Target, an acetyltransferase from Cytophagales (the sequence may be one domain of it): MPITSIAYAELPAATQSTLGQLTHAEFGHVPIVQQYQWATPDWSMLLHDDQGQLMAFYNLVLRTVTFDGHPVQLAGLNNVITPPALRGHGYAKQLLLATEPQWWEPLGAQHGLLVCADHMMPYYRKLGWYPVEAALYFSQPDGQHHRFESNVMLRSPSALQVHPAEIDLGGLPW
Starting binder, a minibinder of 64 residues: MRKLSIEEAFDKFGMRFRVIRNHFRHRGPEQGQRMLDVFFEYLRERYGFTDAELQEVYDRLMNQ

Computed backbone of the complex, before any changes:
């Protein structure tokens, strides 16, 4: 099945609209999603079948943040979505596993970072993500600084885990 | 330490350069500069890039 790896801004407008519609359907009425402004994606990974049907996608926010005040380059995992009629076949997992090597050297990330609800933690643990106890901070356009009260999970290219006390996203959350 | 030419760096790290340039253009120069500083330290440490070579990379990145 074809995989597309592309800067989000370079997606055709119709494709951006499709991804936005799927994202809104999945998360648009979730209270925390409605409460804050969220980062625009920097990079997108898409899985299609041989007929061009979208099977799964995810976005990345690629940013230098701080772990305990030290700069760290992150791949922020965002919007991991399989269209509802296609769920239960592992397409999102297939896409993540196939494309994760691009996060490290080609995109320059030192770690992946996501935030998720409690019920999603087992899914990401099976993919090698590990929870951290870090206090996670982000900002909004008005300059207000907030603490994120959700589960924080990291992904690393080696078996060695990092456990910062504080992570500052230095901008909009994802 | 394995050396890369500047041209080889643009070929090898094209995705990373594109992300950095888009940050400068669309997100703000402060975040773009943070990402570039991290990348330049990587090029210096991993591939032995000199300050003169890094300046040429910067000039080409900003003039594309």
């Amino acid at each position: 099945m074809p995989i597309t790896s592309i800067a989000y801004a370079e997606l055709p407008a119709a494709t951006q609209s499709t991804l936005g519609q799927l994202t809104h359907a999945e998360f648009g009425h979730v209270p925390i999603v409605q409460q804050y402004q969220w980062a625009t994606p920097d990079w997108s990974m898409l899985l299609h079948d041989d007929q061009g049907q979208l099977m799964a996608f995810y976005n990345l926010v690629l940013r230098t943040v701080t772990f305990d005040g030290h700069p760290v380059q992150l791949a922020g995992l965002n919007n991991v979505i399989t269209p509802p009629a296609l769920r239960g076949h592992g397409y999102a997992k297939q896409l993540l596993l196939a494309t994760e090597p691009q996060w490290w050297e080609p995109l320059g990330a030192q770690h992946g970072l996501l935030v998720c609800a409690d019920h999603m933690m087992p899914y990401y643990r099976k993919l090698g993500w590990y929870p951290v106890e870090a206090a996670l901070y982000f900002s909004q356009p008005d300059g207000q600084h907030h603490r994120f009260e959700s589960n924080v999970m990291l992904r690393s290219p080696s078996a060695l885990q990092v456990h910062p006390a504080e992570i500052d996203l230095g901008g909009l959350p994802w | 330490m394995r050396k890369l030419s500047i041209e080889e760096a643009f070929d090898k790290f094209g995705m990373r350069f594109r992300v950095i340039r888009n940050h400068f253009r669309h997100r703000g120069p402060e975040q773009g500069q943070r990402m570039l500083d991290v990348f330049f330290e990587y090029l210096r440490e991993r591939y032995g890039f000199t300050d003169a070579e890094l300046q040429e990379v910067y000039d080409r990145l900003m003039n594309q």

Acetyltransferases move an acetyl group from acetyl-CoA to another molecule. The binder sat across a site built from several parts of the target: helix residues A9, E10 and Q102, strand residues such as D42, W43, L62 and R63, and the loop residues T40 and E105 to G108. Three target acids, E10, D42 and E105, made much of this surface negative, while W43, L62, P106 and L107 offered greasy patches.

The starting binder answered with two helices. On helix 1, binder K12 and R18 formed salt bridges with target E105 and E10, M15 and V19 covered the greasy patches, and H23 and R27 met D42. Helix 2 added lighter contacts, including R34 against T64 and Y42 with E105.

Structures and outcomes alike are computed: every effect on binding described here came from a predictive model, and none was measured at the bench. Each variant is compared with the parent, meaning the best design so far.

Trial 1: R34N

The mutation R34N, on binder helix 2, was predicted to make the variant bind far worse than the parent, so R34 stayed. In the parent, R34 packed against target T64. The variant had no dependable modelled pose, so N34 could not be assigned contacts. Asparagine is shorter and uncharged, and losing the positive charge may have mattered, although one packing contact hardly explains so large a drop.

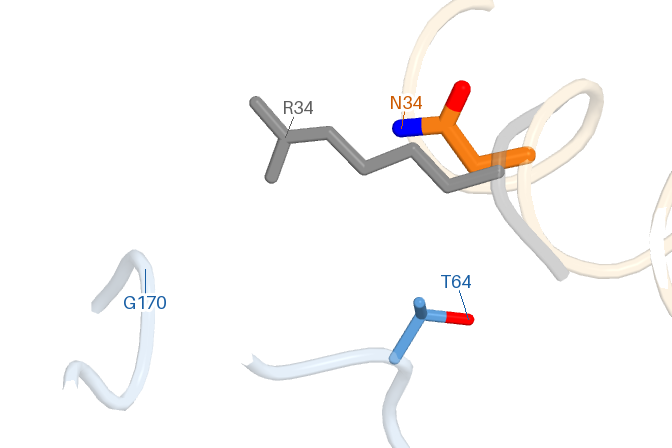
R34N on the binder, with the old side chain in gray, the new one in orange, and target residues T64 and G170 in blue. In every panel, a dashed line is a polar contact in that particular model; a bond that most other predictions lack is treated as absent in the text.

Trial 2: H23N

The mutation H23N, on binder helix 1, was expected to enhance affinity greatly, and the variant became the new parent. H23 had hydrogen-bonded to target D42, packed on it, and hydrogen-bonded to the backbone of L62. N23 kept only the hydrogen bond to D42. Nearby, V19 now packed on D42, and N22 packed on A9 and hydrogen-bonded to E10, while R27 lost its hydrogen bond to the backbone of P41. Perhaps the smaller polar side chain held D42 while letting its neighbors settle closer.

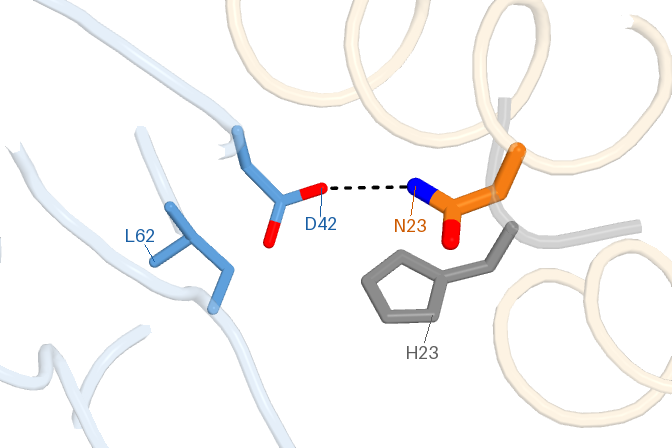
H23N beside target residues D42 and L62.

Trial 3: R34Q

The mutation R34Q was computed to be strongly unfavorable, and the parent kept R34. Neither R34 in this parent nor Q34 in the variant held a steady contact with the target. The one listed change lay elsewhere on helix 2, where binder Y47 lost its hydrogen bond to target E105. Glutamine is nearly as long as arginine but neutral, so the missing charge is again a possible cause; the contacts alone do not settle it.

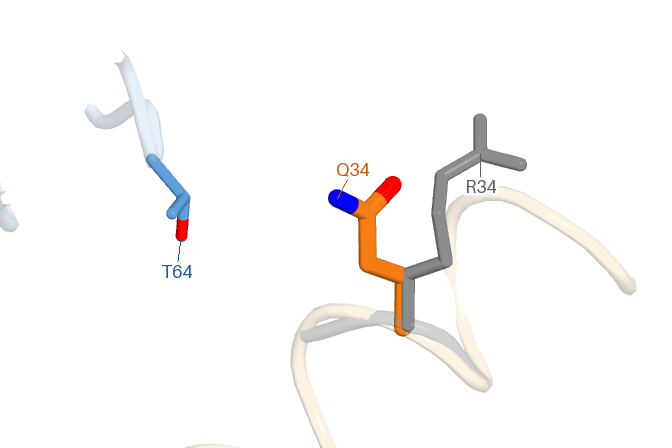
R34Q beside target residue T64.

Trial 4: F13W + R16K + R27Q

This variant joined three helix 1 mutations, F13W, R16K and R27Q, and was predicted to bind much more weakly than the parent, which went forward unchanged. In the parent, F13 packed on target E105. R16 shared a backbone-to-backbone hydrogen bond with P106 and packed on L107 and G108, and R27 paired with D42 and hydrogen-bonded to the backbone of T40. The variant's pose was too uncertain to compare contacts. Neutral Q27 could not form a salt bridge with D42, a plausible part of the loss, but the three effects cannot be separated.

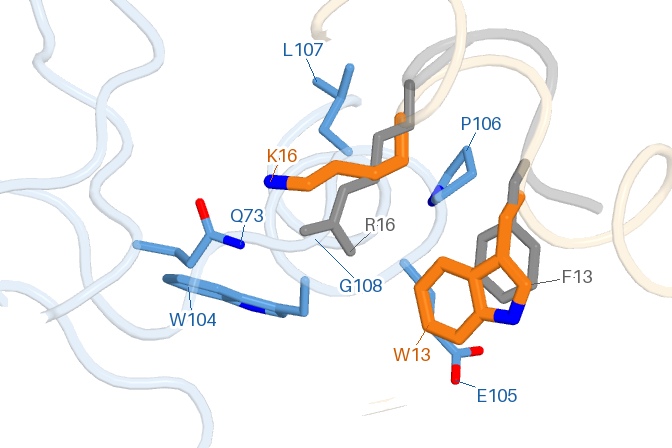
F13W and R16K beside target residues Q73, W104, E105, P106, L107 and G108.

Trial 5: F13L + R16K + N23S

With F13L, R16K and N23S together, affinity was expected to fall sharply, and the variant was set aside. The parent's F13 packed on E105, its R16 held P106 and lay against L107 and G108, and its N23 hydrogen-bonded to D42. None of the replacements could be placed reliably. Serine is shorter than asparagine and may not have reached D42 as well, though the loss belongs to the trio as a whole.

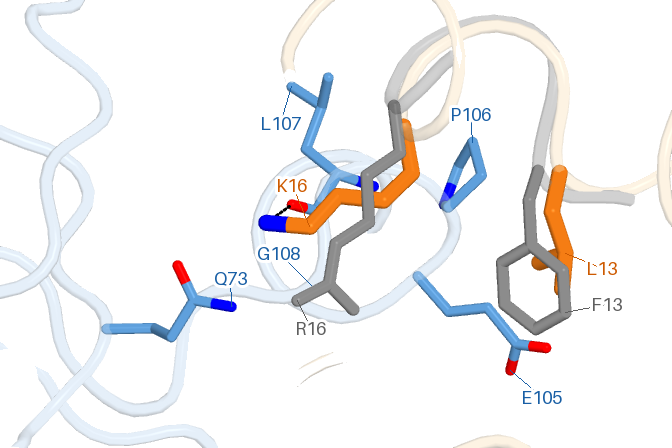
F13L and R16K beside target residues Q73, E105, P106, L107 and G108.

Trial 6: R27D

The mutation R27D, made alone, was predicted to bind far worse, leaving R27 in the parent. R27 had formed a salt bridge with target D42 and a hydrogen bond to the backbone of T40. No trustworthy pose emerged for the variant. The likely reason is charge: aspartate would set a negative group where a positive one had paired with an acid.

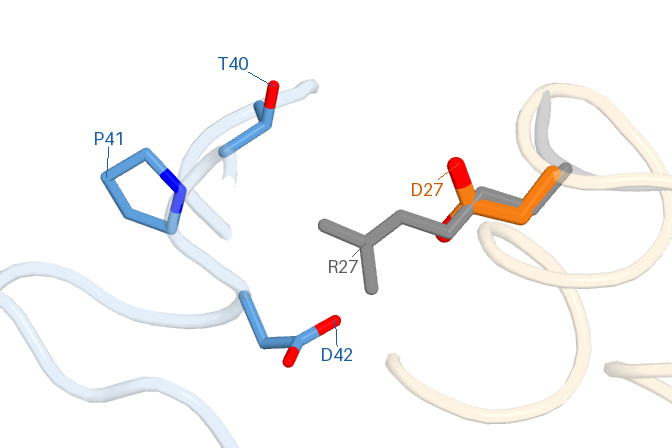
R27D, laid onto the earlier design's pose, beside target residues T40, P41 and D42.

Trial 7: R16L + V19P + R27K

The combination of R16L, V19P and R27K was computed to be highly unfavorable, and the parent stood. Before the change, R16 was anchored at P106 to G108, V19 packed on D42 and W43, and R27 paired with D42. The variant's contacts could not be modelled with confidence. Proline tends to disrupt a helix, and V19P fell within helix 1, so it is a natural suspect, but no single mutation was tested apart from the others.

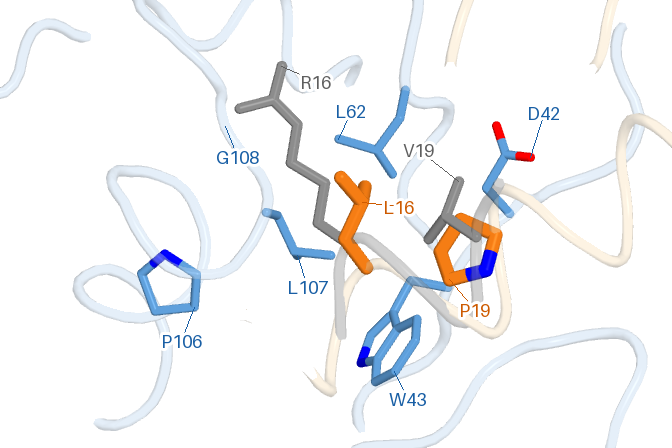
R16L and V19P, laid onto the earlier design's pose, beside target residues D42, W43, L62, P106, L107 and G108.

Trial 8: K12Y + N23M + R27Y

Here K12Y, N23M and R27Y came together, and the variant was predicted to bind much worse than the parent, which was retained. K12 had packed on and formed a salt bridge with E105, N23 had hydrogen-bonded to D42, and R27 had paired with D42 and reached the backbone of T40. The new side chains had no reliable placement. The swap removed two positive charges facing target acids, which probably hurt, although the share of each mutation is unknown.

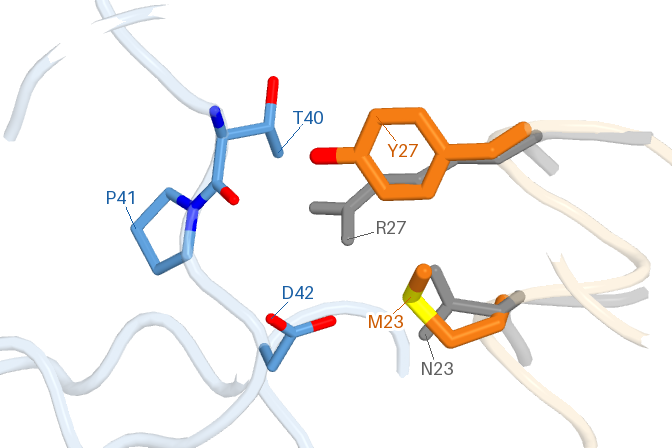
N23M and R27Y, laid onto the earlier design's pose, beside target residues T40, P41 and D42.

Trial 9: N23S

The single mutation N23S was expected to reduce affinity by a large margin, so N23 was kept. N23 had hydrogen-bonded to target D42, whereas the model offered no firm position for S23. Serine is polar too, but shorter, and reach may be what it lacked. Because nothing else changed, this loss can be assigned to position 23.

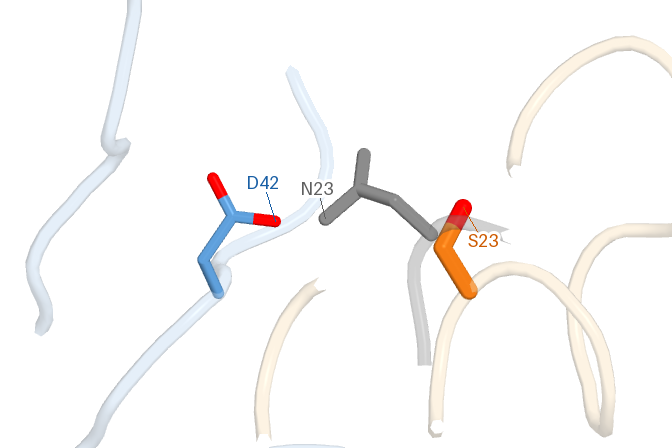
N23S beside target residue D42.

Trial 10: N22A + N23Q + V38F

Two helix 1 mutations, N22A and N23Q, joined V38F on helix 2, and the variant was predicted to bind far more weakly; the parent did not change. Q23 kept the hydrogen bond to D42, and F38 packed on T64, P71 and Q73, where V38 had touched only Q73. R16 gained a hydrogen bond to the backbone of E105, R27 one to T40, and R34 packed on T64. Against this, A22 lost N22's packing on A9 and hydrogen bond to E10, and V19 left D42. Alanine cannot replace that side-chain hydrogen bond, which may be part of the answer, but the contact changes do not clearly explain so large a loss.

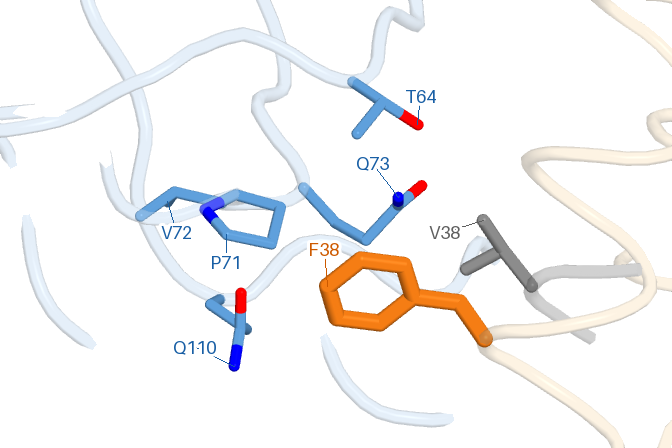
V38F beside target residues T64, P71, V72, Q73 and Q110.

Trial 11: V19Q + R27F + V38I

The mutations V19Q, R27F and V38I were jointly computed to be very unfavorable, and the parent was left as it was. V19 had packed on D42 and W43, R27 had paired with D42 and hydrogen-bonded to the backbone of T40, and V38 had packed on Q73. The variant could not be posed confidently. Phenylalanine has no charge to offer D42, a likely contributor, though the effects remain merged.

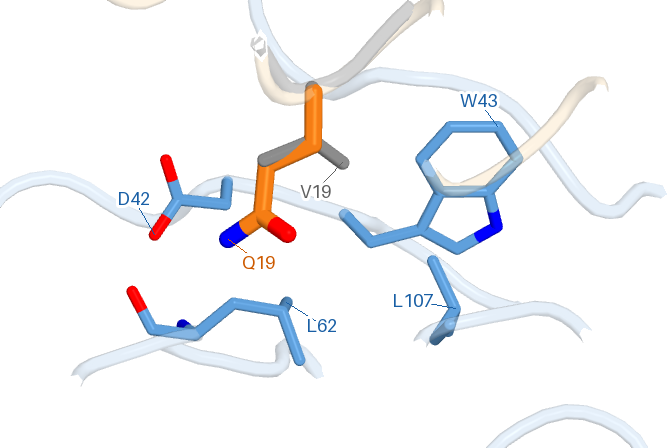
V19Q, laid onto the earlier design's pose, beside target residues D42, W43, L62 and L107.

Trial 12: F13L + M35L + Y42W

This variant carried F13L on helix 1 with M35L and Y42W on helix 2, and its affinity was expected to drop steeply, so the parent remained in place. L13 shifted its packing from E105 to P106, and L35, like M35, made only marginal contact with L62. W42 packed on E105 and G108 but lost Y42's hydrogen bond to E105. R16 lost its backbone hydrogen bond with P106 and its packing on G108, though its side chain gained the backbone of L107, and R27 gained that of P41. Tryptophan lacks tyrosine's hydroxyl, which may account for some of the loss.

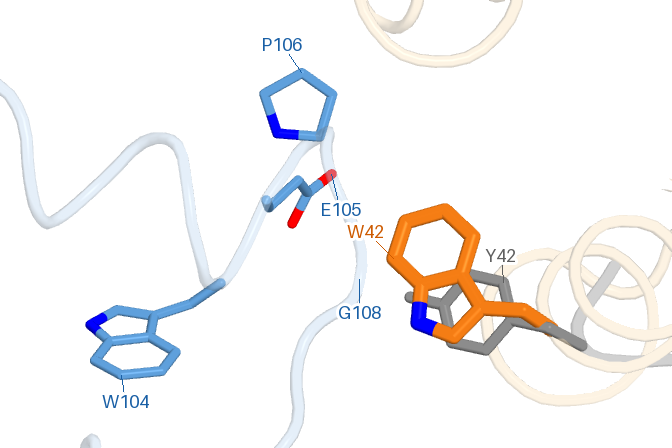
Y42W beside target residues W104, E105, P106 and G108.

Trial 13: R27E

The lone mutation R27E was predicted to bind far worse, and R27 again stayed. E27 gave up the salt bridge with D42 and the hydrogen bond to the backbone of T40, and paired instead with target R63. F13 and R16 gained packing on P106, and N23 a hydrogen bond to the backbone of L62. However, K12 lost its salt bridge with E105, R16 its backbone hydrogen bond with P106, and V19 its packing on W43. Reversing the charge probably turned attraction to D42 into repulsion, which the new pairing did not offset.

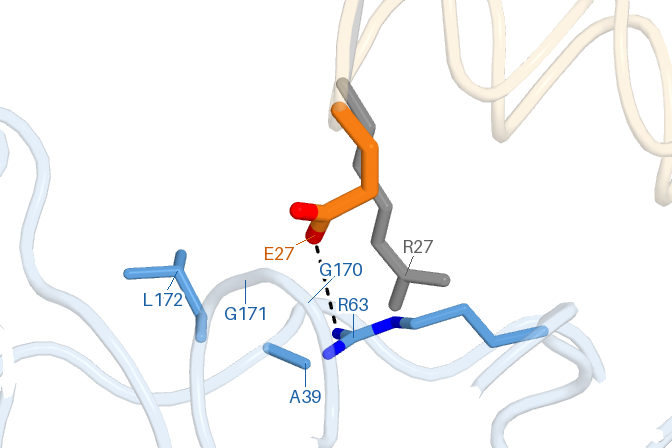
R27E, with the old binder laid onto the new pose, beside target residues A39, R63, G170, G171 and L172.

Trial 14: R27K + M35L + F49L

The mutations R27K on helix 1, M35L on helix 2 and F49L in a loop were together predicted to bind more tightly, a plain rather than large gain, and all three passed into the new parent. K27 kept the salt bridge with D42 and the hydrogen bond to the backbone of T40, and also packed on T40. L35 packed on R63, where M35 had only grazed L62. Position 49 had no steady contact before or after. R21 gained a salt bridge with E10, and R34 packed on T64. Lysine preserved the positive charge facing D42, which fits the result, but the gain cannot be credited to any one mutation.

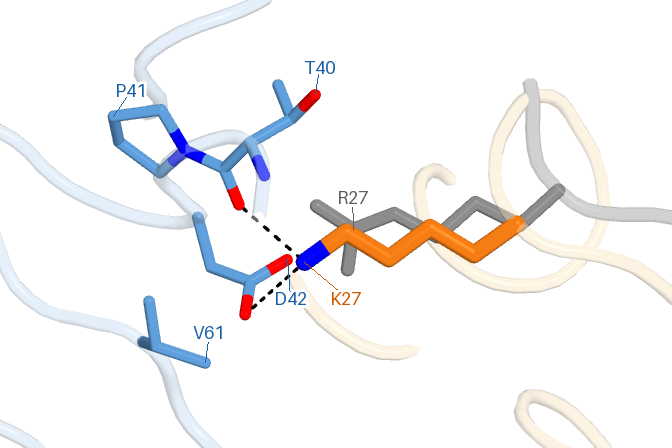
R27K beside target residues T40, P41, D42 and V61.

Trial 15: K12Y + K27E + Y42W

Combining K12Y, K27E and Y42W was computed to be severely unfavorable, and the new parent held. Y12 exchanged K12's salt bridge with E105 for a hydrogen bond and packing. E27 lost the pairing with D42 and kept only a faint touch on T40, while W42 still packed on E105 but lost the hydrogen bond. F13 gained P106, and R16 traded its backbone hydrogen bond with P106 and its packing on G108 for a side-chain hydrogen bond to the backbone of L107. The negative charge of E27 near D42 is a likely cause, though not an isolated one.

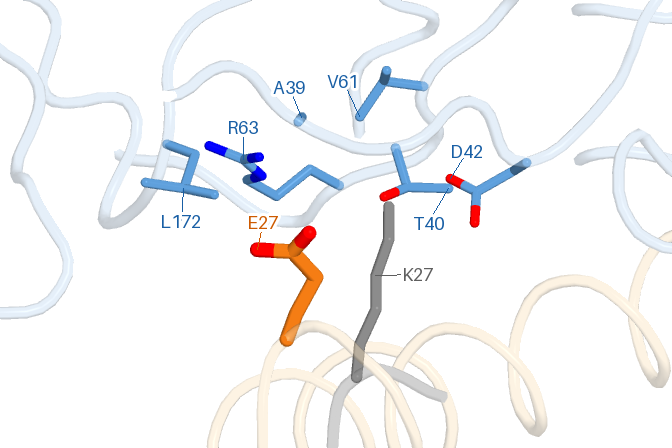
K27E beside target residues A39, T40, D42, V61, R63 and L172.

Trial 16: K12R + F13L + K27R

The helix 1 mutations K12R, F13L and K27R were together expected to reduce affinity greatly, so the parent kept K12, F13 and K27. R27 still paired with D42 and hydrogen-bonded to the backbones of T40 and P41. R12, by contrast, lost the salt bridge with E105 and only skimmed E105 and P106, while L13 packed on both. R16 lost its backbone hydrogen bond with P106, R34 its packing on T64, and L35 its packing on R63. Charge was conserved at both basic positions, so charge alone does not explain the result; weaker anchoring around E105 and P106 may.

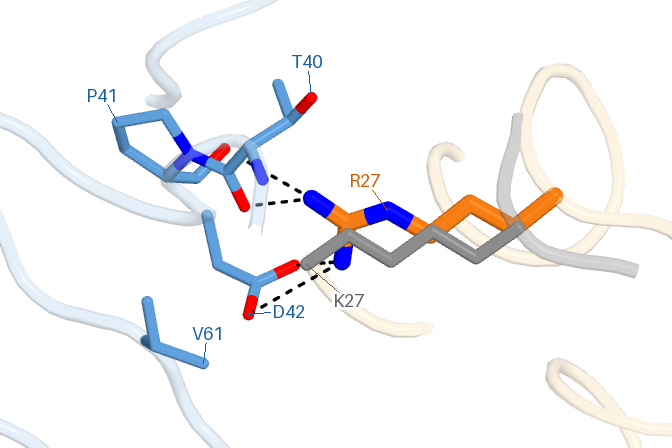
K27R beside target residues T40, P41, D42 and V61.

Trial 17: M15W + N23H + K27R

With M15W, N23H and K27R in one variant, binding was predicted to be much worse, and the parent was unchanged. M15 had packed on W43, Q102, P106 and L107, N23 had hydrogen-bonded to D42, and K27 had paired with D42. The variant gave no settled pose. Tryptophan is much bulkier than methionine and may not have fitted among so many neighbors, but the return of H23 could also have contributed.

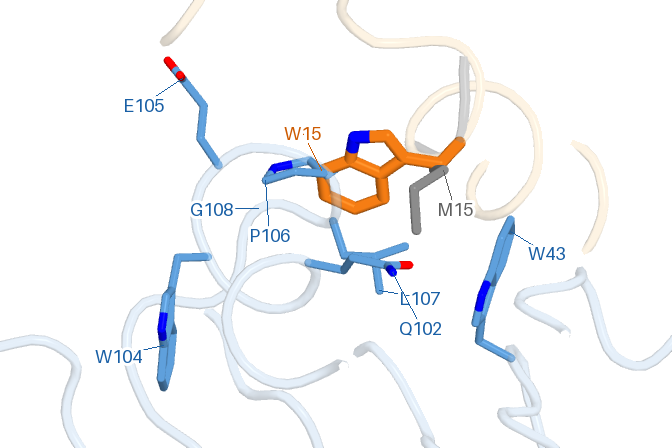
M15W, laid onto the earlier design's pose, beside target residues W43, Q102, W104, E105, P106, L107 and G108.

Trial 18: V19Y + R34W + V38I

The mutations V19Y on helix 1 and R34W and V38I on helix 2 were jointly predicted to weaken binding greatly, and the parent stood. V19 had packed on W43 and L62, R34 on T64, and V38 on Q73. None of the three new side chains could be located with confidence. Tyrosine is far larger than valine and may have crowded W43 and L62, but the cause could equally lie at the other positions.

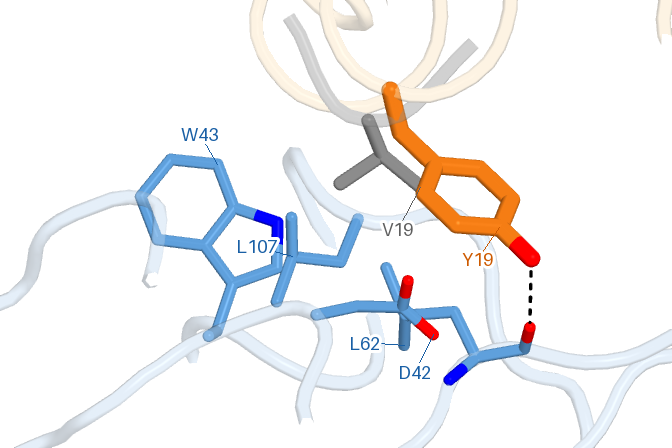
V19Y beside target residues D42, W43, L62 and L107.

The best design overall was the parent left by trial 14, which carried H23N + R27K + M35L + F49L and was predicted to bind far better than the starting binder: MRKLSIEEAFDKFGMRFRVIRNNFRHKGPEQGQRLLDVFFEYLRERYGLTDAELQEVYDRLMNQ

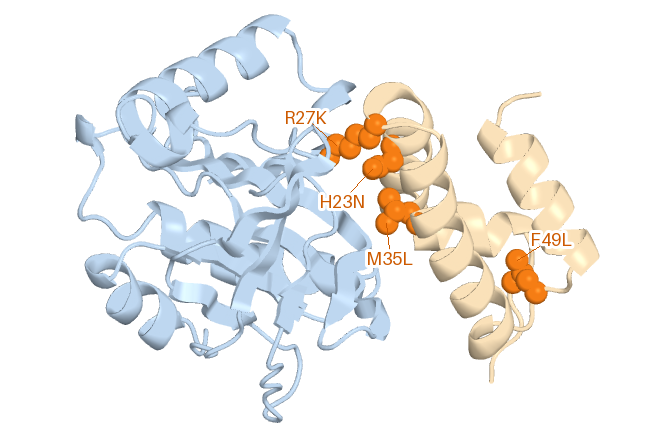
The whole final complex, with the target in pale blue, the binder in pale orange, and the side chains that differ from the start as orange spheres.

What this target wants from a binder

The predictions favor a helix that sets positive and polar side chains against the target's acids and modest greasy ones between them. The clearest lesson is at binder position 27, facing D42 and T40. It calls for a positive side chain: aspartate and glutamate each failed alone, and neutral replacements failed in combinations. Lysine was carried forward, but its advantage over arginine was never isolated.

Position 23, also facing D42, favored asparagine. Histidine and serine were each far worse in single comparisons, and glutamine failed within a trio despite keeping the hydrogen bond, so that contact alone is not enough. Position 34 favored arginine over asparagine and glutamine, for reasons its light contact with T64 leaves unclear.

Other lessons are more tentative, because the mutations came in groups. Near E105 to G108, the best design kept K12, F13, M15, R16 and Y42: a positive charge, compact greasy or aromatic packing, a backbone anchor and a tyrosine hydroxyl. Every group that altered any of them fared far worse. V19 suited W43 and L62, where proline, glutamine and tyrosine all appeared in losing groups. R18, R21 and N22 met E10, which suggests keeping positive or hydrogen-bonding side chains there. Leucine at 35 and 49 came with a gain, but its own share is unknown.

What to avoid, on these predictions, is negative charge near D42, and, with less certainty, bulky side chains at 15 and 19. Added contacts are also a poor guide by themselves, since several variants gained some and were still predicted to bind far worse.